The target is the bacterial transcription elongation factor GreA.

Target sequence: MTKFLTEEGLKKLKDELENRKTTLRQDIANAIKEAKEQGDLSENAEYSEAKRQQSENESKIAELEFILKEAQVVAYSKSEDTVQMSSTVKVKYNGSEMEFKIVGSNEADPASFKISNESPMGRSFLGKKKGDKVDVETPGGRMKYEIMDVR

Starting binder sequence: GEEEEERRREAEEMVENYEKLAEKLEKRDDPLSKEVREVIEKFLKLVEEARDDVSKQAKILVLLTMFIFEYYWDLLQ

Backbone model:
Amino acid sequence: MTKFLTEEGLKKLKDELENRKTTLRQDIANAIKEAKEQGDLSENAEYSEAKRQQSENESKIAELEFILKEAQVVAYSKSEDTVQMSSTVKVKYNGSEMEFKIVGSNEADPASFKISNESPMGRSFLGKKKGDKVDVETPGGRMKYEIMDVR
Amino acid sequence: GEEEEERRREAEEMVENYEKLAEKLEKRDDPLSKEVREVIEKFLKLVEEARDDVSKQAKILVLLTMFIFEYYWDLLQ
Repeated sequence: MTKFLTEEGLKKLKDELENRKTTLRQDIANAIKEAKEQGDLSENAEYSEAKRQQSENESKIAELEFILKEAQVVAYSKSEDTVQMSSTVKVKYNGSEMEFKIVGSNEADPASFKISNESPMGRSFLGKKKGDKVDVETPGGRMKYEIMDVR
Repeated sequence: GEEEEERRREAEEMVENYEKLAEKLEKRDDPLSKEVREVIEKFLKLVEEARDDVSKQAKILVLLTMFIFEYYWDLLQ
């Protein structure tokens, strides 16, 4: 499944990945080395914990690399003509104009008009262009939006 | 005008539908249903306070819908 991220979210993940691949990986390697110097690895709690941290860190690195590889493909294909991740969409609903920003699920903030690309509303706008009419089924009924601008 | 009346009817229909949802949630005893009901009631009070400004009502109803979708939708399924 392709992951959708804003530029800010992408940077946060890149920074975390870099730290895990450099500083944290080295710190864990050093912890393993120090634990080994104590001897008796079979009953060495420091060694066991360091190996657990290594496993968790390497698993997270693999996960982040997968996410970032797919997210970079989306970022490079961004078009200001269609609604996609990080787009600001100006819509008209019931005669009123308002703007949303399409963001990842961990960045959603309805009070700031940031909606997740994975929510029913966010999904309905993805791929749409200026002039498109979008119907969103909601608990309040069918809301009919017109896309006034995408940037 | 006729367009203004249609906008008011749209807002009224949305309010009625959210009121029906709040009534359904009132019949449930779990804390989450109570929380969602209170959120709906709070936003609908803001819609009533904006009864003379249909554009403001529209924005409030969109905001309520976004709250439901982002915070409560998975739990209401």

All structures and binding outcomes here are computed predictions, and none has been measured.

What does V62F/L63T/T65Y do in the binder's third helix? V62 rests against target Y93, M98, F100, M143 and Y145, L63 grazes target P110 and A111, and T65 meets target T138 and M143.

Prediction: The design ranks lower than the starting binder, which remains the parent. F62 trades target F100 for V91, T63 brushes target F113, and Y65 adds target M121 and a hydrogen bond to Y145. Binder E10 loses its hydrogen bond to target Y93. The larger rings may crowd the interface, though no substitution is isolated.

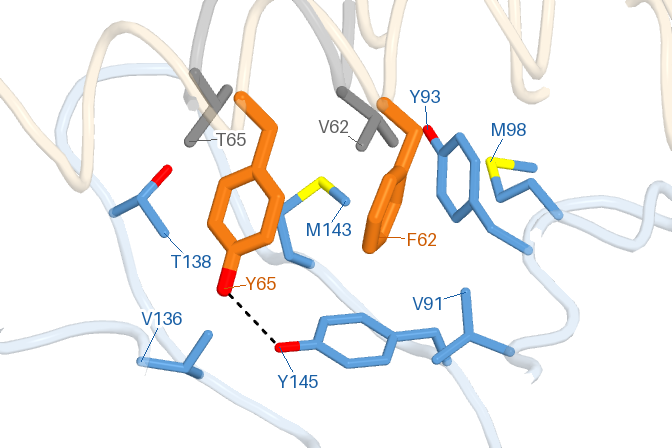
V62F/T65Y near target Y93, M98, M143 and Y145, with old side chains gray, new ones orange and target residues blue. Throughout, dashed lines are the polar contacts of just the one model drawn; some don't hold up in repeat predictions, and the text doesn't count them.

Binder E70, in helix 3, touches target P110, I115 and S116 and hydrogen-bonds to S119 and the S116 backbone. How does E70S fare?

Prediction: It is expected to reduce affinity. S70 keeps only target P110, probably because serine is too short to reach glutamate's polar partners.

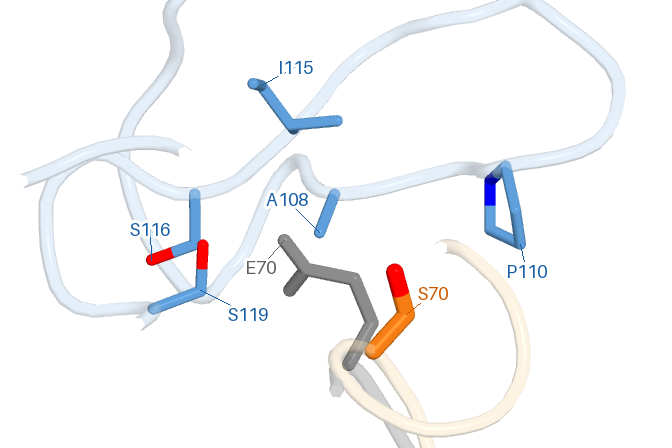
E70S beside target P110, I115, S116 and S119.

In helix 3, binder K59 only skims target S96, E97 and M98. What follows from K59T?

Prediction: The design ranks far lower, and its placement on the target is uncertain. Such light contacts do not explain the loss, although branched threonine generally suits helices less well than lysine.

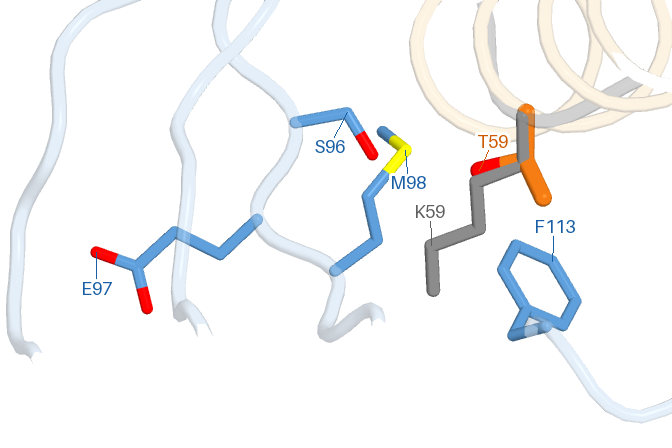
K59T laid onto the parent's pose, near target S96, E97, M98 and F113.

How does Y18L/A58S/L61S compare? Binder Y18, in helix 1, lies against target P139 and G140. In helix 3, A58 meets target Y93 and L61 grazes target M143.

Prediction: Binding is predicted to diminish greatly, and no reliable complex emerges. Removing a ring and making two nonpolar positions polar may weaken both interface and fold, but the effects cannot be separated.

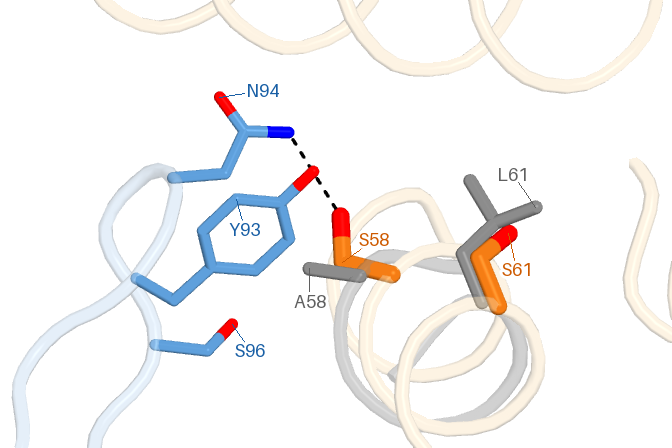
A58S/L61S with target Y93, N94 and S96.

Binder A58 sets its methyl group against target Y93. What happens with A58L?

Prediction: This ranks lower than the parent. L58 only brushes target Y93, N94 and S96. Binder R7 and S55 gain hydrogen bonds to target S96, while R7's backbone loses its bond to target N94. Leucine seems too bulky for the close fit that alanine allows.

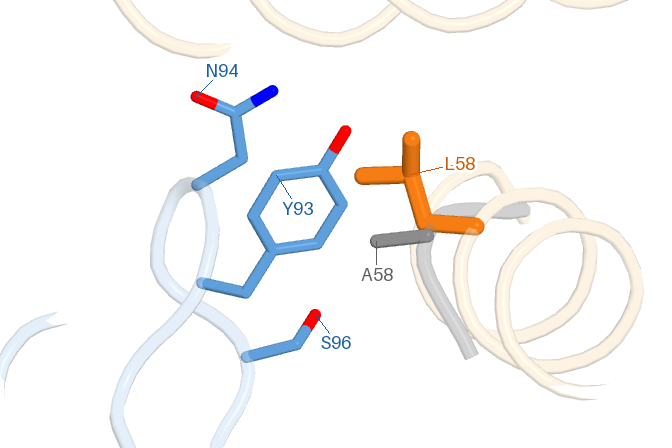
A58L beside target Y93, N94 and S96.

Binder S55, in helix 3, hydrogen-bonds through its backbone to target S96. What is the effect of S55K?

Prediction: It is expected to enhance affinity, and this design becomes the parent. K55 keeps the backbone bond and also lies against target G95 and S96, though binder R7 loses its bond to the target N94 backbone. The longer side chain probably covers more surface.

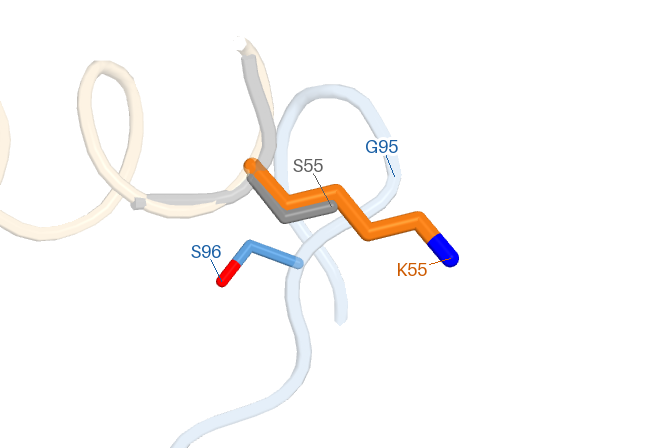
S55K next to target G95 and S96.

Near the end of helix 3, binder D74 has no lasting contact with the target. Where does D74G rank?

Prediction: It ranks higher and is carried forward with S55K. G74 makes no stable contact either, but binder L63 now meets target F113, and binder F67 reaches target A111. Any benefit appears indirect, perhaps from removing a charge or letting the helix end adjust.

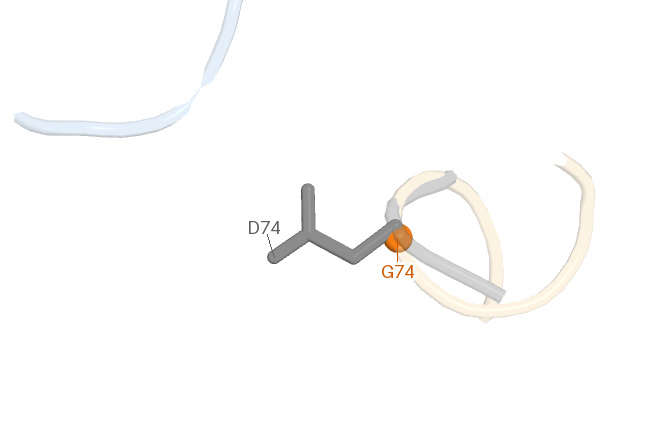
D74G, with no target residue near enough to draw.

What comes of reversing a charge in helix 1 with E13R? Binder E13 makes only glancing contact with target G140.

Prediction: The ranking is about the same, so the parent stays. R13 hydrogen-bonds to the backbone of target R142, a gain possibly offset by the cost of ordering a flexible side chain.

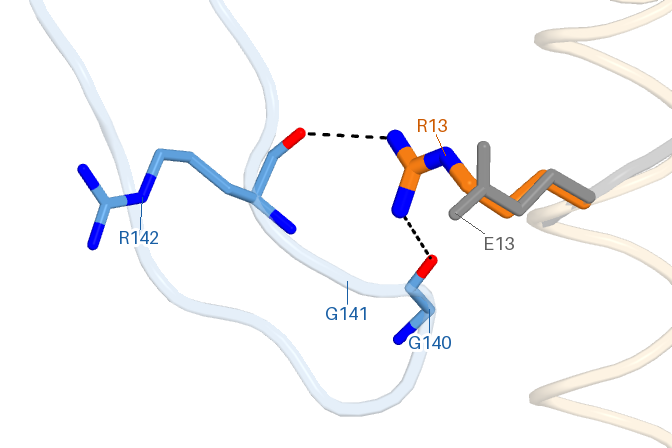
E13R near target G140, G141 and R142.

Binder R7, in helix 1, contacts target N94 and G95, and its backbone hydrogen-bonds to N94. How does R7Q fare?

Prediction: Expected affinity is essentially unchanged, and the substitution is not kept. Q7 loses target G95 but retains the N94 contact and bond, suggesting that the backbone matters more here than the charge.

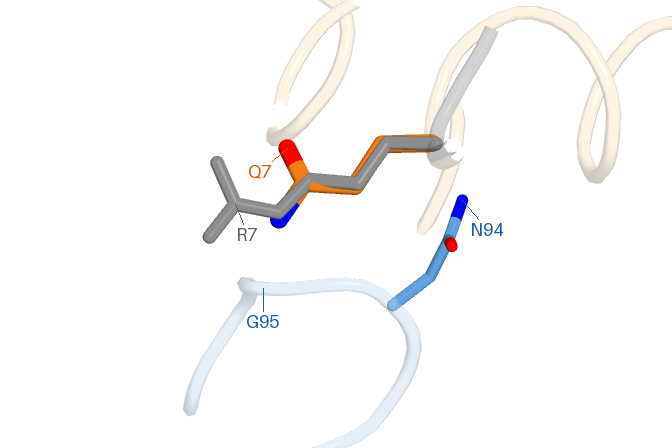
R7Q beside target N94 and G95.

What does E10L/F69Y/Y71W do? Binder E10, in helix 1, touches target Y93 and N94 and hydrogen-bonds to Y93. In helix 3, F69 nestles among target P120, M121, T138 and P139, and Y71 meets target P110.

Prediction: The design ranks far lower. L10 retains only target N94, Y69 loses target M121 while bonding to the E137 backbone, and W71 stays on target P110. Losing the Y93 bond and bringing a hydroxyl into a largely nonpolar site are both plausible costs.

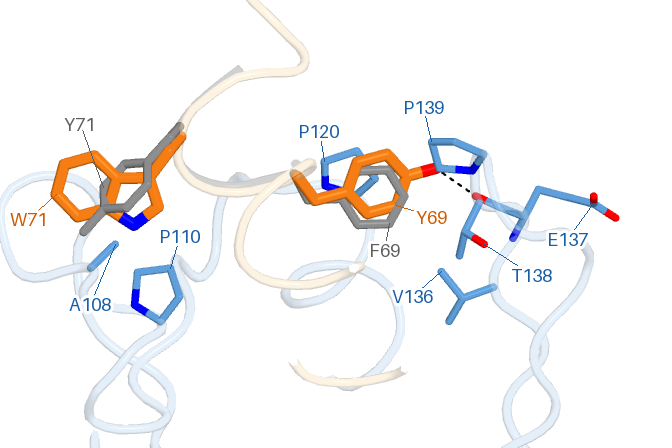
F69Y/Y71W among target P110, P120, E137, T138 and P139.

Binder Y18 covers target P139 and G140, V62 occupies the hydrophobic patch around target Y93 and M98, and I68, in helix 3, skims target P139. What results from Y18V/V62F/I68W?

Prediction: It is expected to reduce affinity sharply, and the binding arrangement is unresolved. Every design so far that alters Y18 or V62 ranks lower, but neither position has been changed alone, and bulky W68 could also contribute.

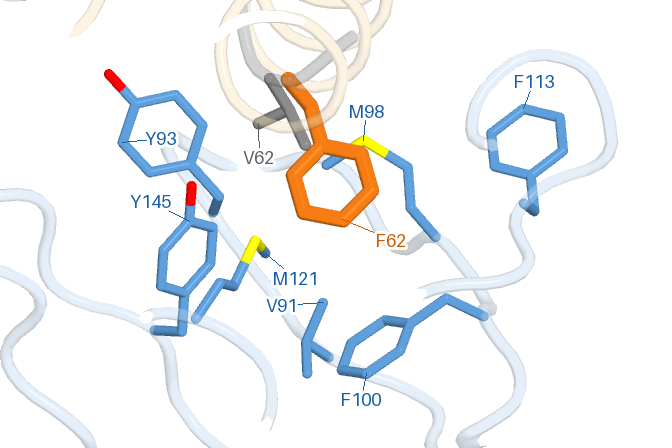
V62F amid target Y93, M98, F100 and Y145.

Binder L63 leans on target F113. How does L63Y compare with the parent?

Prediction: It ranks lower. Y63 still meets target F113, so the contacts offer no clear explanation. The larger, more polar ring may simply fit less well.

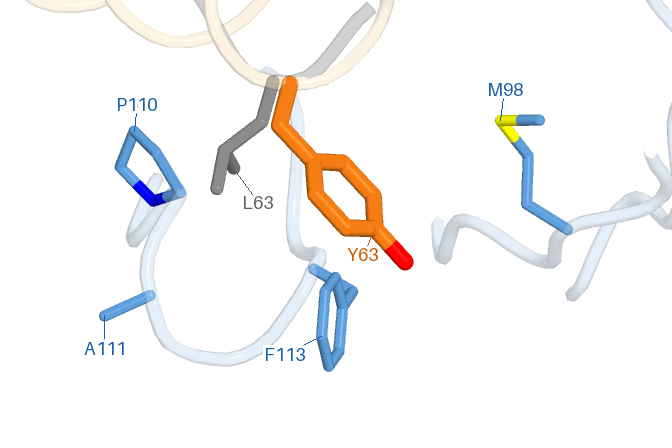
L63Y near target M98, P110, A111 and F113.

In helix 3, binder F67 lies over target P110 and A111. What changes with F67R?

Prediction: The design ranks about level with the parent, which is retained. R67 merely grazes target P110, and binder W73 loses target P120. These contacts may contribute little, or arginine may compensate in some other way.

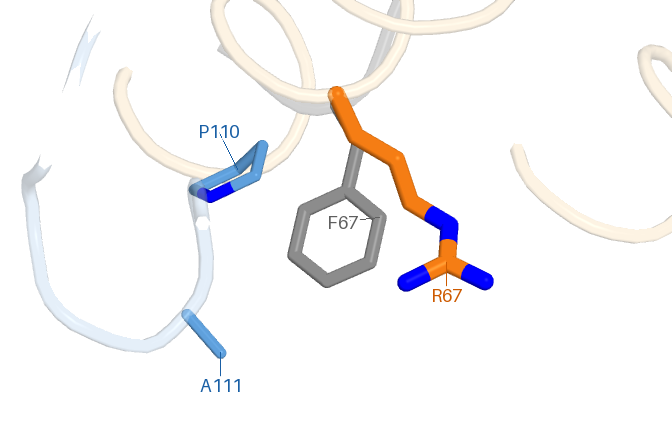
F67R beside target P110 and A111.

Where does A11L/I68L/W73M rank? Binder A11, in helix 1, brushes target N94, I68 skims target P139, and W73, in helix 3, spans target P120 and P139.

Prediction: It ranks much lower. L11 presses on target Y93 and N94, while binder E10 loses its packing there and switches its hydrogen bond from Y93 to N94. L68 and M73 both lose target P139, which binder L76 now reaches. Displacing E10 or removing the tryptophan ring could be responsible.

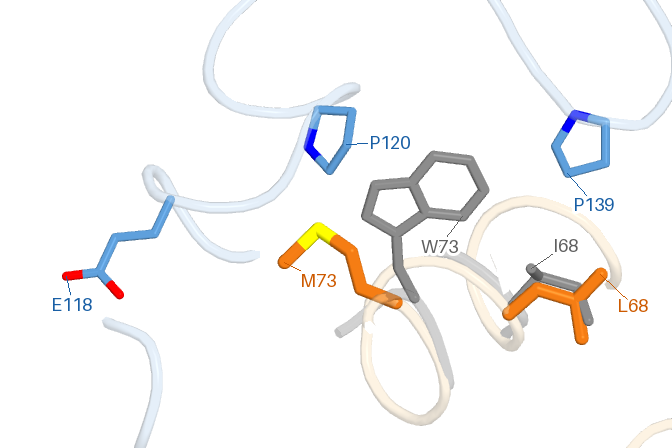
I68L/W73M with target E118, P120 and P139.

The ring of binder Y18 rests on target P139 and G140. What does Y18D do?

Prediction: It is predicted to diminish binding severely, leaving no dependable model of the complex. Proline and glycine offer a surface suited to a flat ring, with no positive charge for aspartate. Loss of that ring would also fit the combined designs containing Y18L and Y18V.

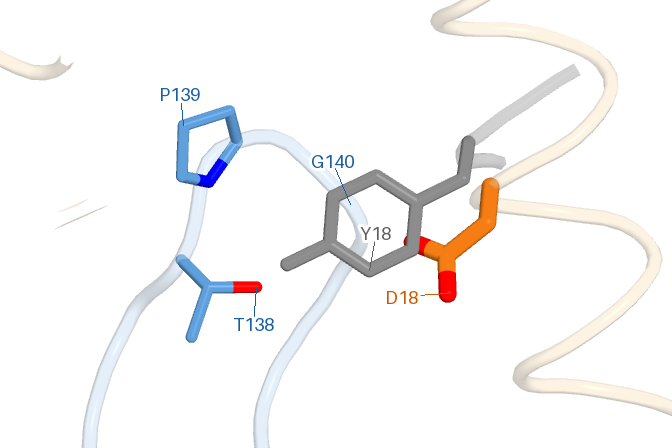
Y18D near target T138, P139 and G140.

How does E13R/M14V/L75V fare? In helix 1, binder E13 grazes target G140, and M14 contacts target Y93, G140 and M143. L75, in helix 3, has no persistent target contact.

Prediction: The combination is predicted to boost binding and becomes the parent. R13 bonds to the target R142 backbone, V14 keeps only target G140, and V75 stays off the interface. Binder F69 gains target V136, while binder V62 loses target M143. Since E13R alone was neutral, the gain probably involves one or both valines, perhaps together with R13.

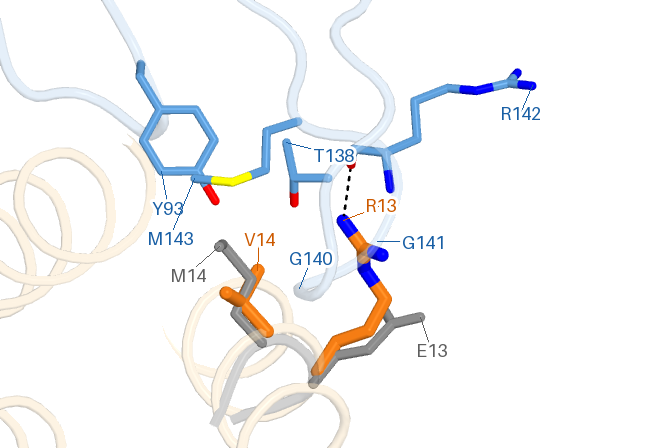
E13R/M14V beside target Y93, G140, R142 and M143.

Binder E70 still touches target P110, I115 and S116, with hydrogen bonds to S116 and S119. What follows from E70G?

Prediction: The design ranks lower and is set aside. G70 only brushes target P110, and binder F69 loses target V136, though binder K59 settles against target S96. As with serine, the lost reach and hydrogen bonds are the likely cause.

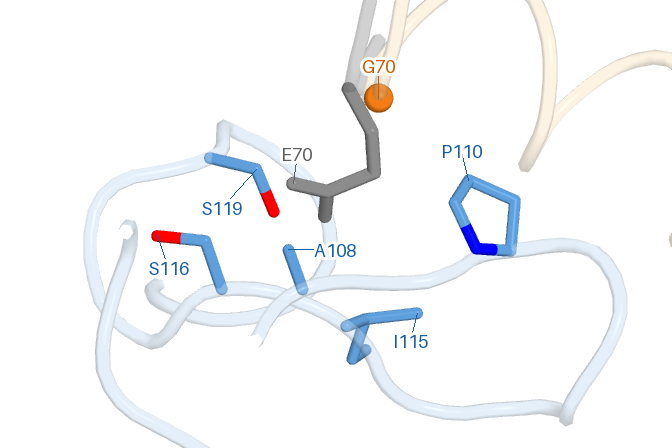
E70G near target P110, I115, S116 and S119.

The best design overall carries E13R/M14V/S55K/D74G/L75V. It ranks far higher than the starting binder, and its interface is predicted with confidence.

Final binder sequence: GEEEEERRREAERVVENYEKLAEKLEKRDDPLSKEVREVIEKFLKLVEEARDDVKKQAKILVLLTMFIFEYYWGVLQ

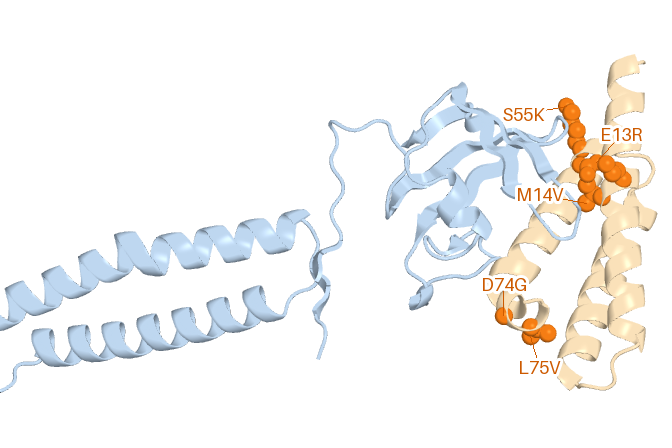
The final complex, with the target pale blue, the binder pale orange and side chains that differ from the start as orange spheres.

The predictions favor a binder that meets GreA through helices 1 and 3. Single substitutions support aromatic Y18 against target P139 and G140, long K55 along target G95 and S96, small A58 at target Y93, aliphatic L63 at target F113, and E70 hydrogen-bonded to target S116 and S119. They also favor lysine over threonine at binder position 59 and glycine over aspartate at 74, despite little direct contact.

Combined substitutions argue less firmly for E10 bonded to target Y93, compact V62 and T65 on the patch around target M98 and M143, and aromatic F69 and W73 across target P120 and P139. Binder R13, V14 and V75 are favored as a set, while positions 7 and 67 tolerate the replacements tried. The predictions discourage shortening E70, replacing the Y18 ring with an acid, and adding bulk at binder positions 58 and 63.